Side-chain changes in a nanobody against an OsmC family peroxiredoxin

The nanobody covers a largely helical, acidic surface on an OsmC family peroxiredoxin from Halobacteria. Aspartate and glutamate side chains lie beside two tyrosines and a small nonpolar patch. All structures and binding outcomes described here come from computation, and none from experiment.

Target sequence: MPVRTSEATWRGDLRDGDGDFVVGDDVFEGEFTFVSRFQEGEEGKTNPEELIGAAHASCFSMALANGLAQDEYDPERIHTTASVHLEDGAITRIELDVEAEIPEIDDETFQEYVSEAKSGCPVSQALSAVEIEANATLA

Starting nanobody sequence: QVQLVESGGGLVQAGGSLRLSCAASGFRARVYSTAWYRQAPGKEREWVAAITGLRATKKYADSVKGRFTISRDNAKNTVYLQMNSLKPEDTAVYYCYVDRMGEYWGQGTQVTVSA

Modelled complex:
């Protein structure tokens, strides 16, 4: 497996400084500040919590698709929204809200695959100190 | 943390039977496709059989159809390969395999079929 690289540069102090990041070989980049992370946000800027959320939602969706496809289900669409909670200087909880379109599957079976994807996705494993909940619906 | 451990190999005469076990830990095997592969000396590793997730669809290589049966005991988190009517050509190291957002292989178990 390849090693993946991302970079961030911060300038100044926490409250008045600013930062930017680059993911991979210029795949995308963004900006972050104290305001975008700890207050109401800033248009066009993001924060570490949103980046973790994107990584987690992506990893979960891939893991769910992998489990389903191996059992010959056809996951036409998996949409995952990650809500990342920062409390008292720590990321404490992530909620994964999932909507999926999968022909020929019943809800009980779907929930078993969701449960495995929640625990088995590599980002979930890396975030083992975080309380992770998955709420999934068949469309 | 994910671990696959094969057992049940050994020496058997042609026409005999063996049952291989693949004990899984660190994940629930019943929601993944588990496959058996084998590698004879000087040859490339080849696929033998697979059982899928909750549907438990069973698939076999042509060379073993009718002789080998794959199964899974969900309570024991273990996948089995029942090998009947064994031939010298079945002599190989047998490996258990799972793709759980990465490839996982057991250490293998030796099967030797004497003429």
């Amino acid at each position: 497996m390849p090693v993946r690289t991302s970079e961030a540069t911060w300038r100044g102090d926490l409250r008045d400084g600013d930062g930017d990041f680059v993911v991979g070989d210029d795949v995308f980049e963004g900006e972050f500040t104290f305001v975008s992370r700890f207050q109401e946000g800033e248009e066009g800027k993001t924060n570490p919590e949103e980046l973790i959320g994107a990584a987690h939602a992506s990893c979960f969706s891939m893991a769910l698709a992998n489990g389903l496809a191996q059992d010959e289900y056809d996951p036409e669409r998996i949409h995952t929204t990650a809500s990342v909670h920062l409390e008292d200087g720590a990321i404490t909880r992530i909620e994964l809200d999932v909507e999926a379109e999968i022909p020929e599957i019943d809800d009980e079976t779907f929930q078993e695959y969701v449960s495995e994807a929640k625990s088995g996705c590599p980002v979930s494993q890396a975030l083992s100190a975080v309380e992770i909940e998955a709420n999934a619906t068949l469309a | 943390q994910v671990q696959l451990v094969e057992s049940g190999g050994g020496l058997v005469q042609a026409g005999g039977s063996l049952r291989l076990s693949c004990a899984a830990s660190g994940f629930r095997a019943r929601v993944y496709s588990t496959a058996w592969y084998r590698q004879a000396p000087g040859k490339e590793r080849e696929w033998v059989a697979a059982i899928t997730g909750l549907r438990a669809t069973k698939k076999y290589a042509d060379s073993v159809k009718g002789r080998f049966t794959i199964s899974r005991d969900n309570a024991k988190n273990t996948v089995y390969l029942q090998m009947n009517s064994l031939k010298p050509e079945d002599t190989a190291v047998y490996y258990c395999y799972v793709d759980r957002m990465g490839e996982y292989w057991g250490q293998g178990t030796q099967v030797t079929v004497s003429a």

Residues are numbered sequentially along each chain, not by an antibody scheme. At the start, the binder's CDR1 loop meets target Gln70, Glu112, Tyr113, Ser115 and Glu116. CDR2 gathers around target Asp71, Glu72 and Tyr73 and reaches the helix bearing Tyr113. CDR3 contacts target Asn66, Gln70, Glu116 and Gly120, and its Met101 rests against target Met62, Ala63 and Pro122. Each variant alters the running best, which is initially the starting nanobody.

Changing Arg30 to Lys in CDR1 is computed to be favorable, and the variant becomes the running best. The arginine forms a salt bridge with target Glu112, whereas the lysine only grazes it, and binder Arg28 loses its salt bridge to target Glu116. The positive charge is preserved, but these contacts do not explain the gain.

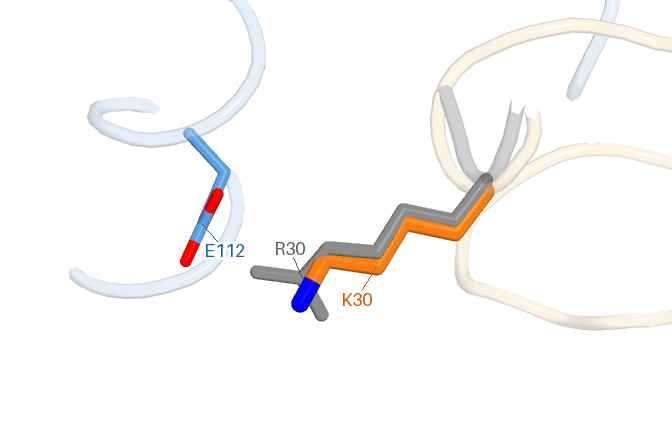
Arg30 to Lys beside target Glu112, with the old side chain in gray, the new one in orange and the target in blue. These views use one predicted model apiece and draw its polar contacts as dashes; the discussion ignores those that don't recur across predictions.

With Arg55 to Gln in CDR2, computed binding goes down sharply. The arginine lies against target Asp71 and Tyr73 and hydrogen bonds to the backbone of Asp71 and Glu72. The variant cannot be placed reliably on the target, but a shorter, neutral side chain plausibly suits this acidic site less well.

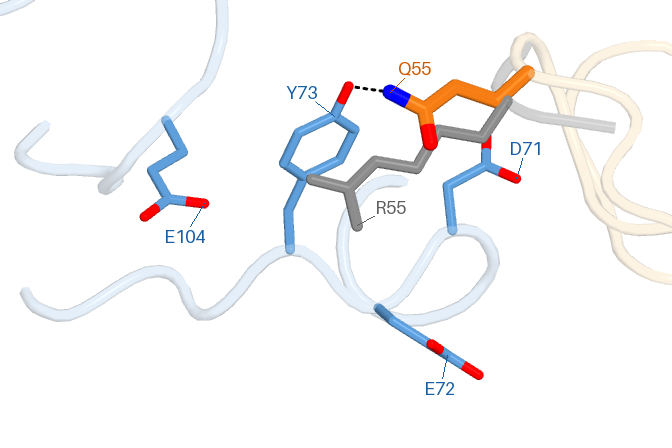
Arg55 to Gln near target Asp71, Glu72, Tyr73 and Glu104.

Thr52 to Lys, also in CDR2, is computed to be strongly unfavorable. The threonine sits against target Asp71 and hydrogen bonds to it, and no dependable bound arrangement emerges with lysine. Despite its complementary charge, lysine may be too long to replace a compact hydroxyl contact.

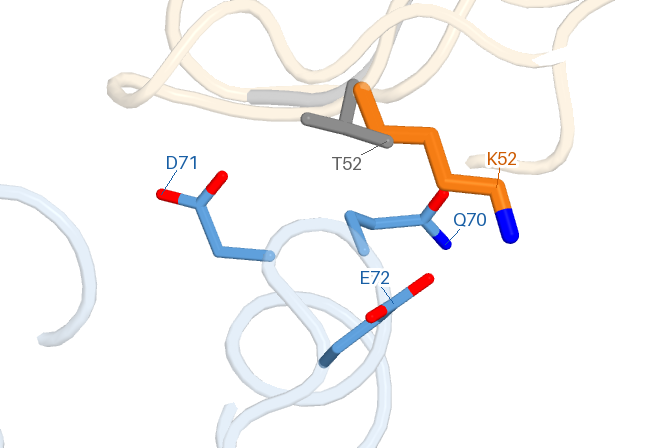
Thr52 to Lys near target Gln70, Asp71 and Glu72.

Pairing Ser33 to Ala in CDR1 with Arg100 to Tyr in CDR3 sends computed binding far down. Ala33 keeps the backbone hydrogen bond to target Gln70 but loses the serine's packing. Tyr100 finds no stable partner in place of the arginine's salt bridge to target Glu116. The binder shifts: its Tyr32 leaves Glu116, its Arg28 moves from Glu112 to Glu116, and its Lys30 also pairs with Glu116. Either change could be responsible.

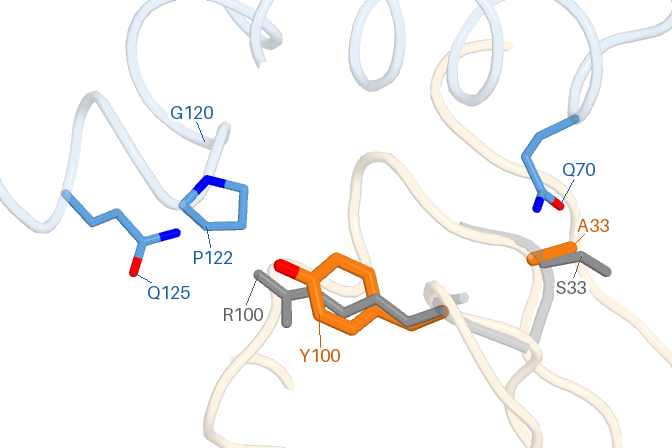
Ser33 to Ala and Arg100 to Tyr near target Gln70, Gly120, Pro122 and Gln125, with the old binder laid onto the new pose.

Computed binding goes down when Arg55 to Lys is combined with Ala56 to Tyr in CDR2. Lysine retains most of the arginine's contacts but lacks the hydrogen bond to the backbone of target Asp71, a residue that position 56 only brushes before and after. Arginine's broader hydrogen-bonding group may matter, although the tyrosine could also carry a cost.

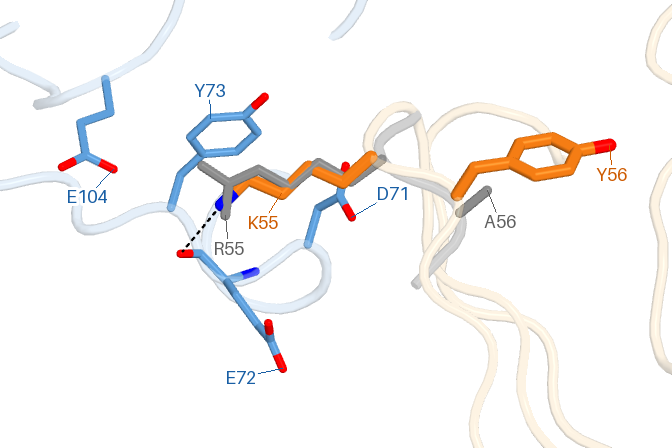
Arg55 to Lys and Ala56 to Tyr near target Asp71, Glu72, Tyr73 and Glu104.

Gly53 to Ser in CDR2, together with Arg100 to Lys in CDR3, is computed to be highly unfavorable. In the running best, the glycine backbone hydrogen bonds to target Asp71 and the arginine pairs with target Glu116. The variant's placement is too uncertain to show what becomes of either contact.

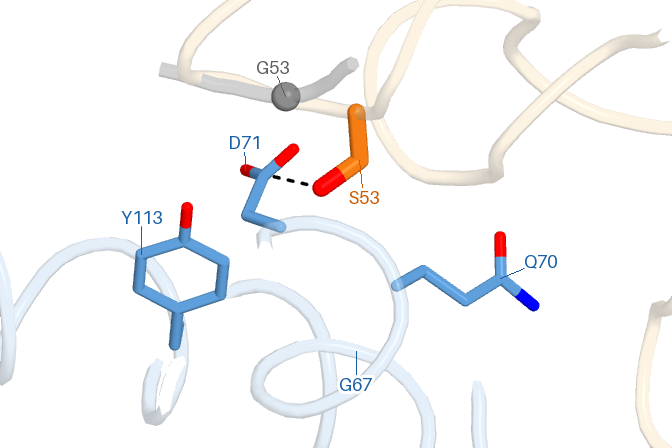
Gly53 to Ser near target Gly67, Gln70, Asp71 and Tyr113.

For Ala56 to Phe alone, computed binding goes down. Like alanine, the ring hardly reaches target Asp71. Binder Arg100 gains contact with target Gly120, but binder Arg55 loses its hydrogen bond to the Asp71 backbone. Both variants with an aromatic residue at position 56 lose this bond, which suggests that bulk here disturbs the neighboring side chain.

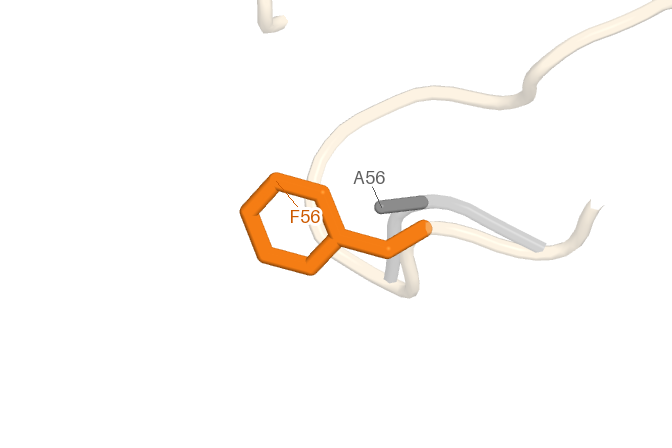
Ala56 to Phe, with no target residue close enough to be drawn.

Changing Arg55 to Val brings computed binding down steeply and leaves no trustworthy model of the complex. Valine's short, nonpolar side chain cannot reproduce the arginine's hydrogen bonds to target Asp71 and Glu72. Taken with the glutamine and lysine variants, this suggests that the site favors both reach and positive charge.

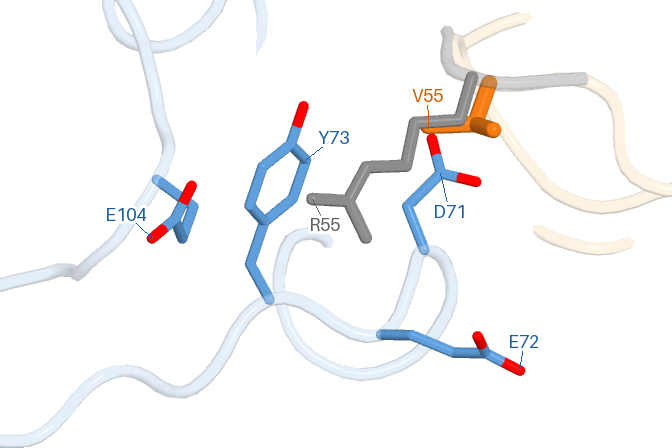
Arg55 to Val near target Asp71, Glu72, Tyr73 and Glu104.

With Val31 to Thr in CDR1, computed binding goes up, and the change joins Lys30 in the running best. Both side chains nestle against target Tyr113 and Glu116. Threonine keeps valine's branched shape, and its hydroxyl may better suit the acidic surroundings, although no new hydrogen bond appears.

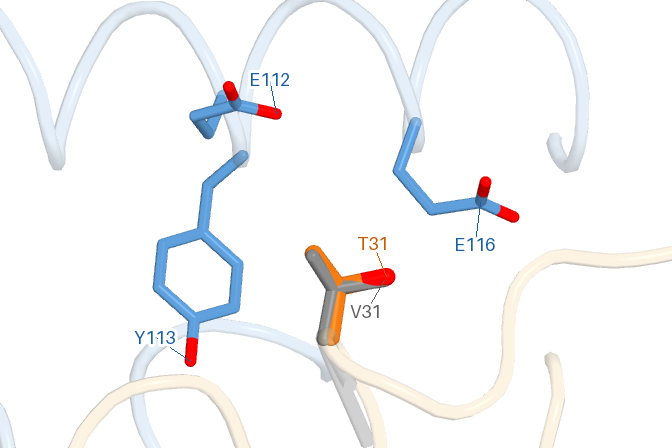
Val31 to Thr near target Glu112, Tyr113 and Glu116.

Asp99 to Asn in CDR3 leaves computed binding about level and is not retained. Both residues hydrogen bond to target Asn66 and Gln70 through their own backbone, which may explain why removing the charge matters little. Binder Met101 gains contact with Asn66 without evident benefit.

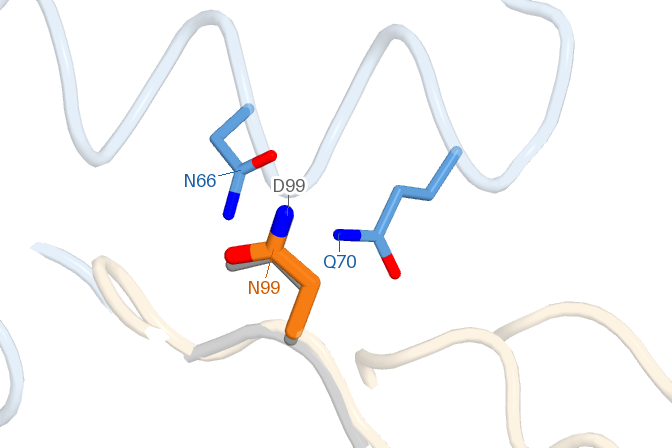
Asp99 to Asn near target Asn66 and Gln70.

On its own, Gly53 to Ser is computed to be strongly unfavorable. Glycine's backbone bonds to target Asp71, while the serine variant again has no reliable placement. A side chain here may crowd the target or restrict the shape of the loop. This change could suffice to explain the earlier paired loss, so the effect of Arg100 to Lys remains unknown.

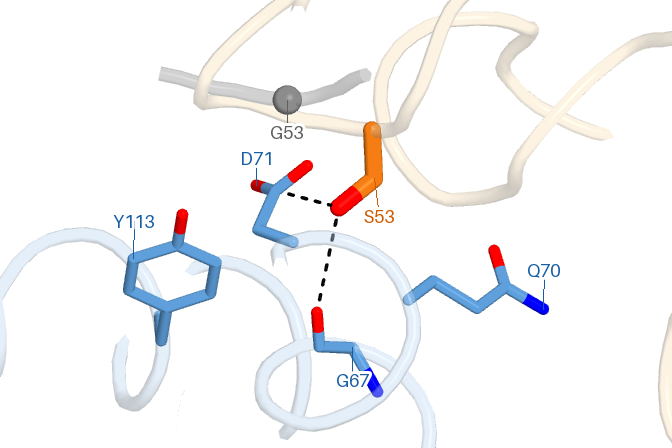
Gly53 to Ser beside target Gly67, Gln70, Asp71 and Tyr113.

When CDR2 takes Leu54 to Lys, computed binding goes down. Lysine preserves the backbone hydrogen bonds to target Asp71 and Tyr113 and the packing against Thr109, Glu112 and Tyr113, and it adds a salt bridge to Glu112. However, binder Arg55 loses its bond to the Asp71 backbone. The new ion pair may not repay that loss and the cost of shielding a charge from water.

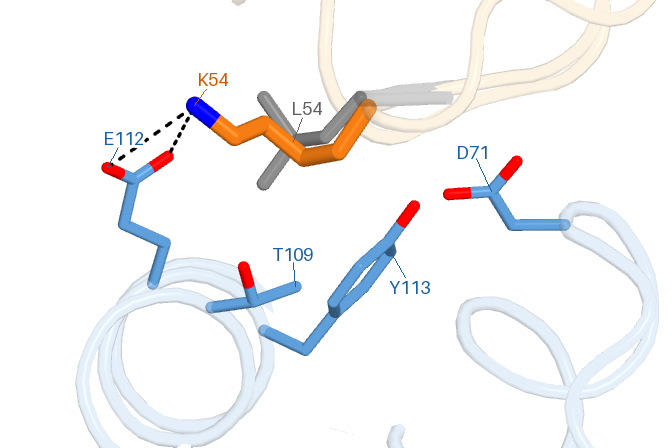
Leu54 to Lys near target Asp71, Thr109, Glu112 and Tyr113.

After Arg28 to Asn in CDR1, computed binding is essentially unchanged, and the running best keeps arginine. The salt bridge to target Glu112 disappears and asparagine makes no lasting contact, so this ion pair appears to contribute little.

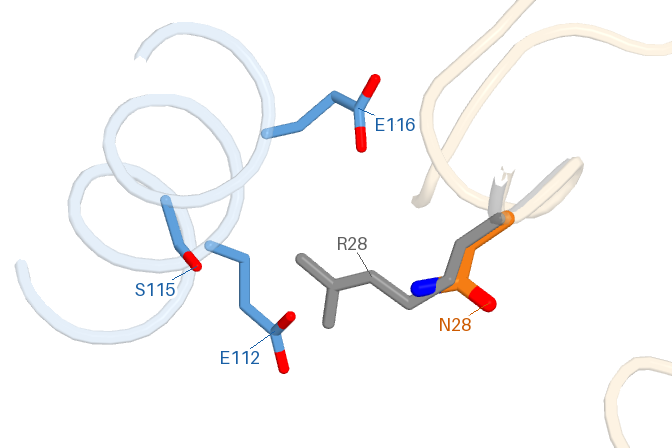
Arg28 to Asn near target Glu112, Ser115 and Glu116.

Thr34 to Val in CDR1 and Thr57 to Phe in CDR2 are together computed to be favorable, and both are carried forward. Thr57 only skims target Glu72, whereas the larger phenylalanine packs against it. Position 34 has no persistent target contact with either side chain. The added packing is a plausible cause, but an effect of valine within the binder cannot be excluded.

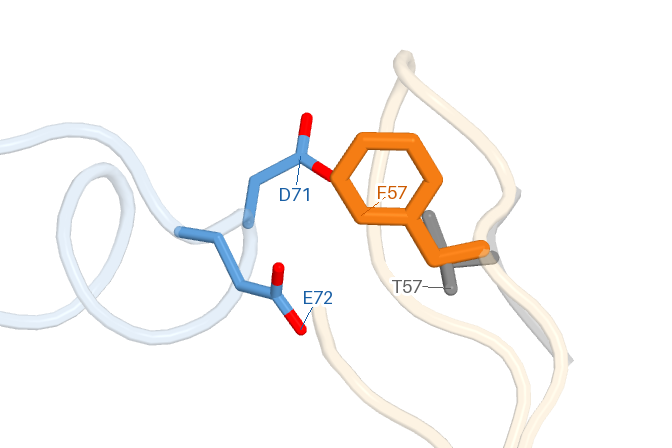
Thr57 to Phe near target Asp71 and Glu72.

Combining Thr31 to Arg with Phe57 to Met drives computed binding far down, and the variant has no well-defined position on the target. Arginine may be too large for the threonine's place against target Tyr113 and Glu116, or flexible methionine may replace the ring on target Glu72 poorly. The two effects cannot be separated.

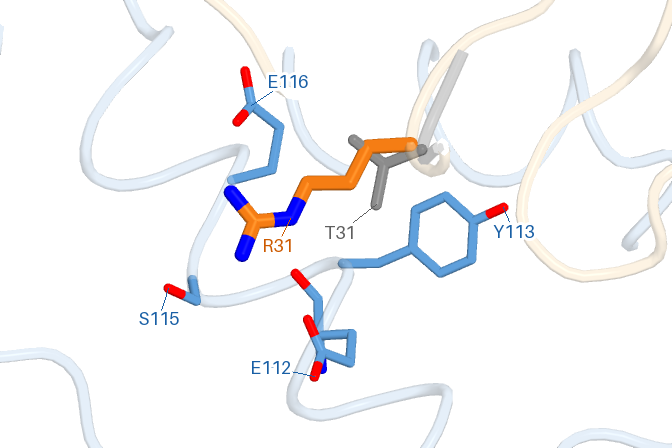
Thr31 to Arg near target Glu112, Tyr113, Ser115 and Glu116, with the variant laid onto the earlier design's pose.

Lys30 to Thr with Thr31 to Ser, both in CDR1, is computed to be unfavorable. In the running best, Lys30 now forms a salt bridge with target Glu112, which threonine exchanges for a glancing contact with target Tyr113. Ser31 still meets target Glu116 but, lacking threonine's methyl group, no longer packs against Tyr113. Either loss may outweigh the contact that binder Arg100 gains with target Gly120.

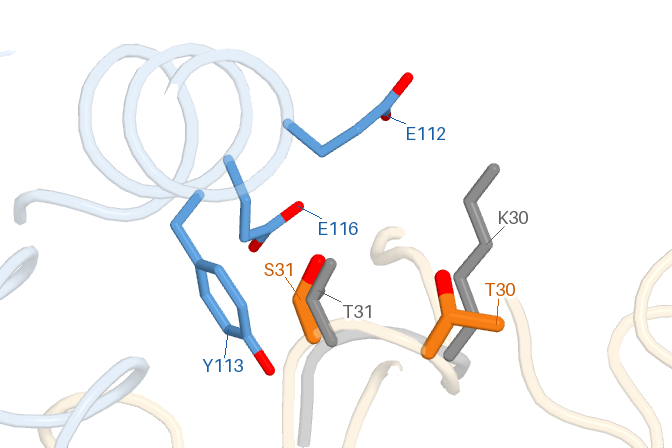
Lys30 to Thr and Thr31 to Ser near target Glu112, Tyr113 and Glu116.

The best design overall carries Arg30 to Lys, Val31 to Thr, Thr34 to Val and Thr57 to Phe. Its computed binding is far above that of the start, and its interface is predicted with confidence.

Final nanobody sequence: QVQLVESGGGLVQAGGSLRLSCAASGFRAKTYSVAWYRQAPGKEREWVAAITGLRAFKKYADSVKGRFTISRDNAKNTVYLQMNSLKPEDTAVYYCYVDRMGEYWGQGTQVTVSA

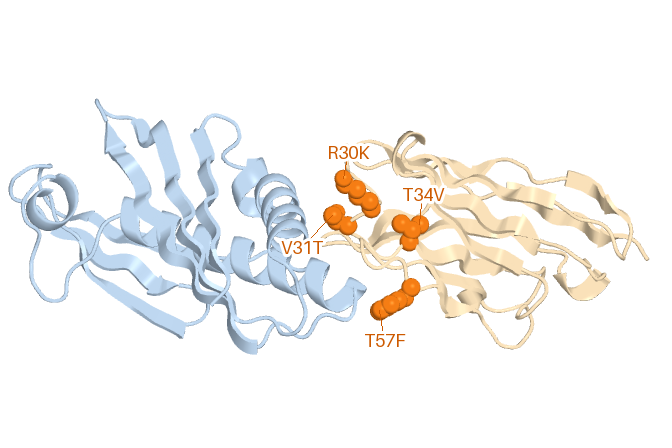
The final complex, with the target in pale blue, the binder in pale orange and the side chains that differ from the start as orange spheres.

The predictions favor a binder whose CDR2 fits closely around target Asp71, Glu72 and Tyr73. That means a compact hydrogen-bonding Thr52, no side chain at Gly53, a nonpolar Leu54, a long, cationic Arg55 and a small Ala56. Binder Phe57, favorable in combination with Val34, joins Lys59 at target Glu72. In CDR1, lysine is favored at position 30 near target Glu112, and a small, branched threonine at 31 against target Tyr113. The modelled interface also retains binder Tyr32 and Arg100 on target Glu116, backbone bonds from binder positions 33 and 99 to target Gln70, and binder Met101 on the nonpolar patch, although their individual contributions are unresolved. Binder positions 28 and 99 tolerate asparagine.

The predictions disfavor enlarging binder positions 52, 53 or 56 and shortening or neutralizing Arg55. They also argue against adding positive charge merely because the target is acidic, since lysine at either 52 or 54 lowers computed binding.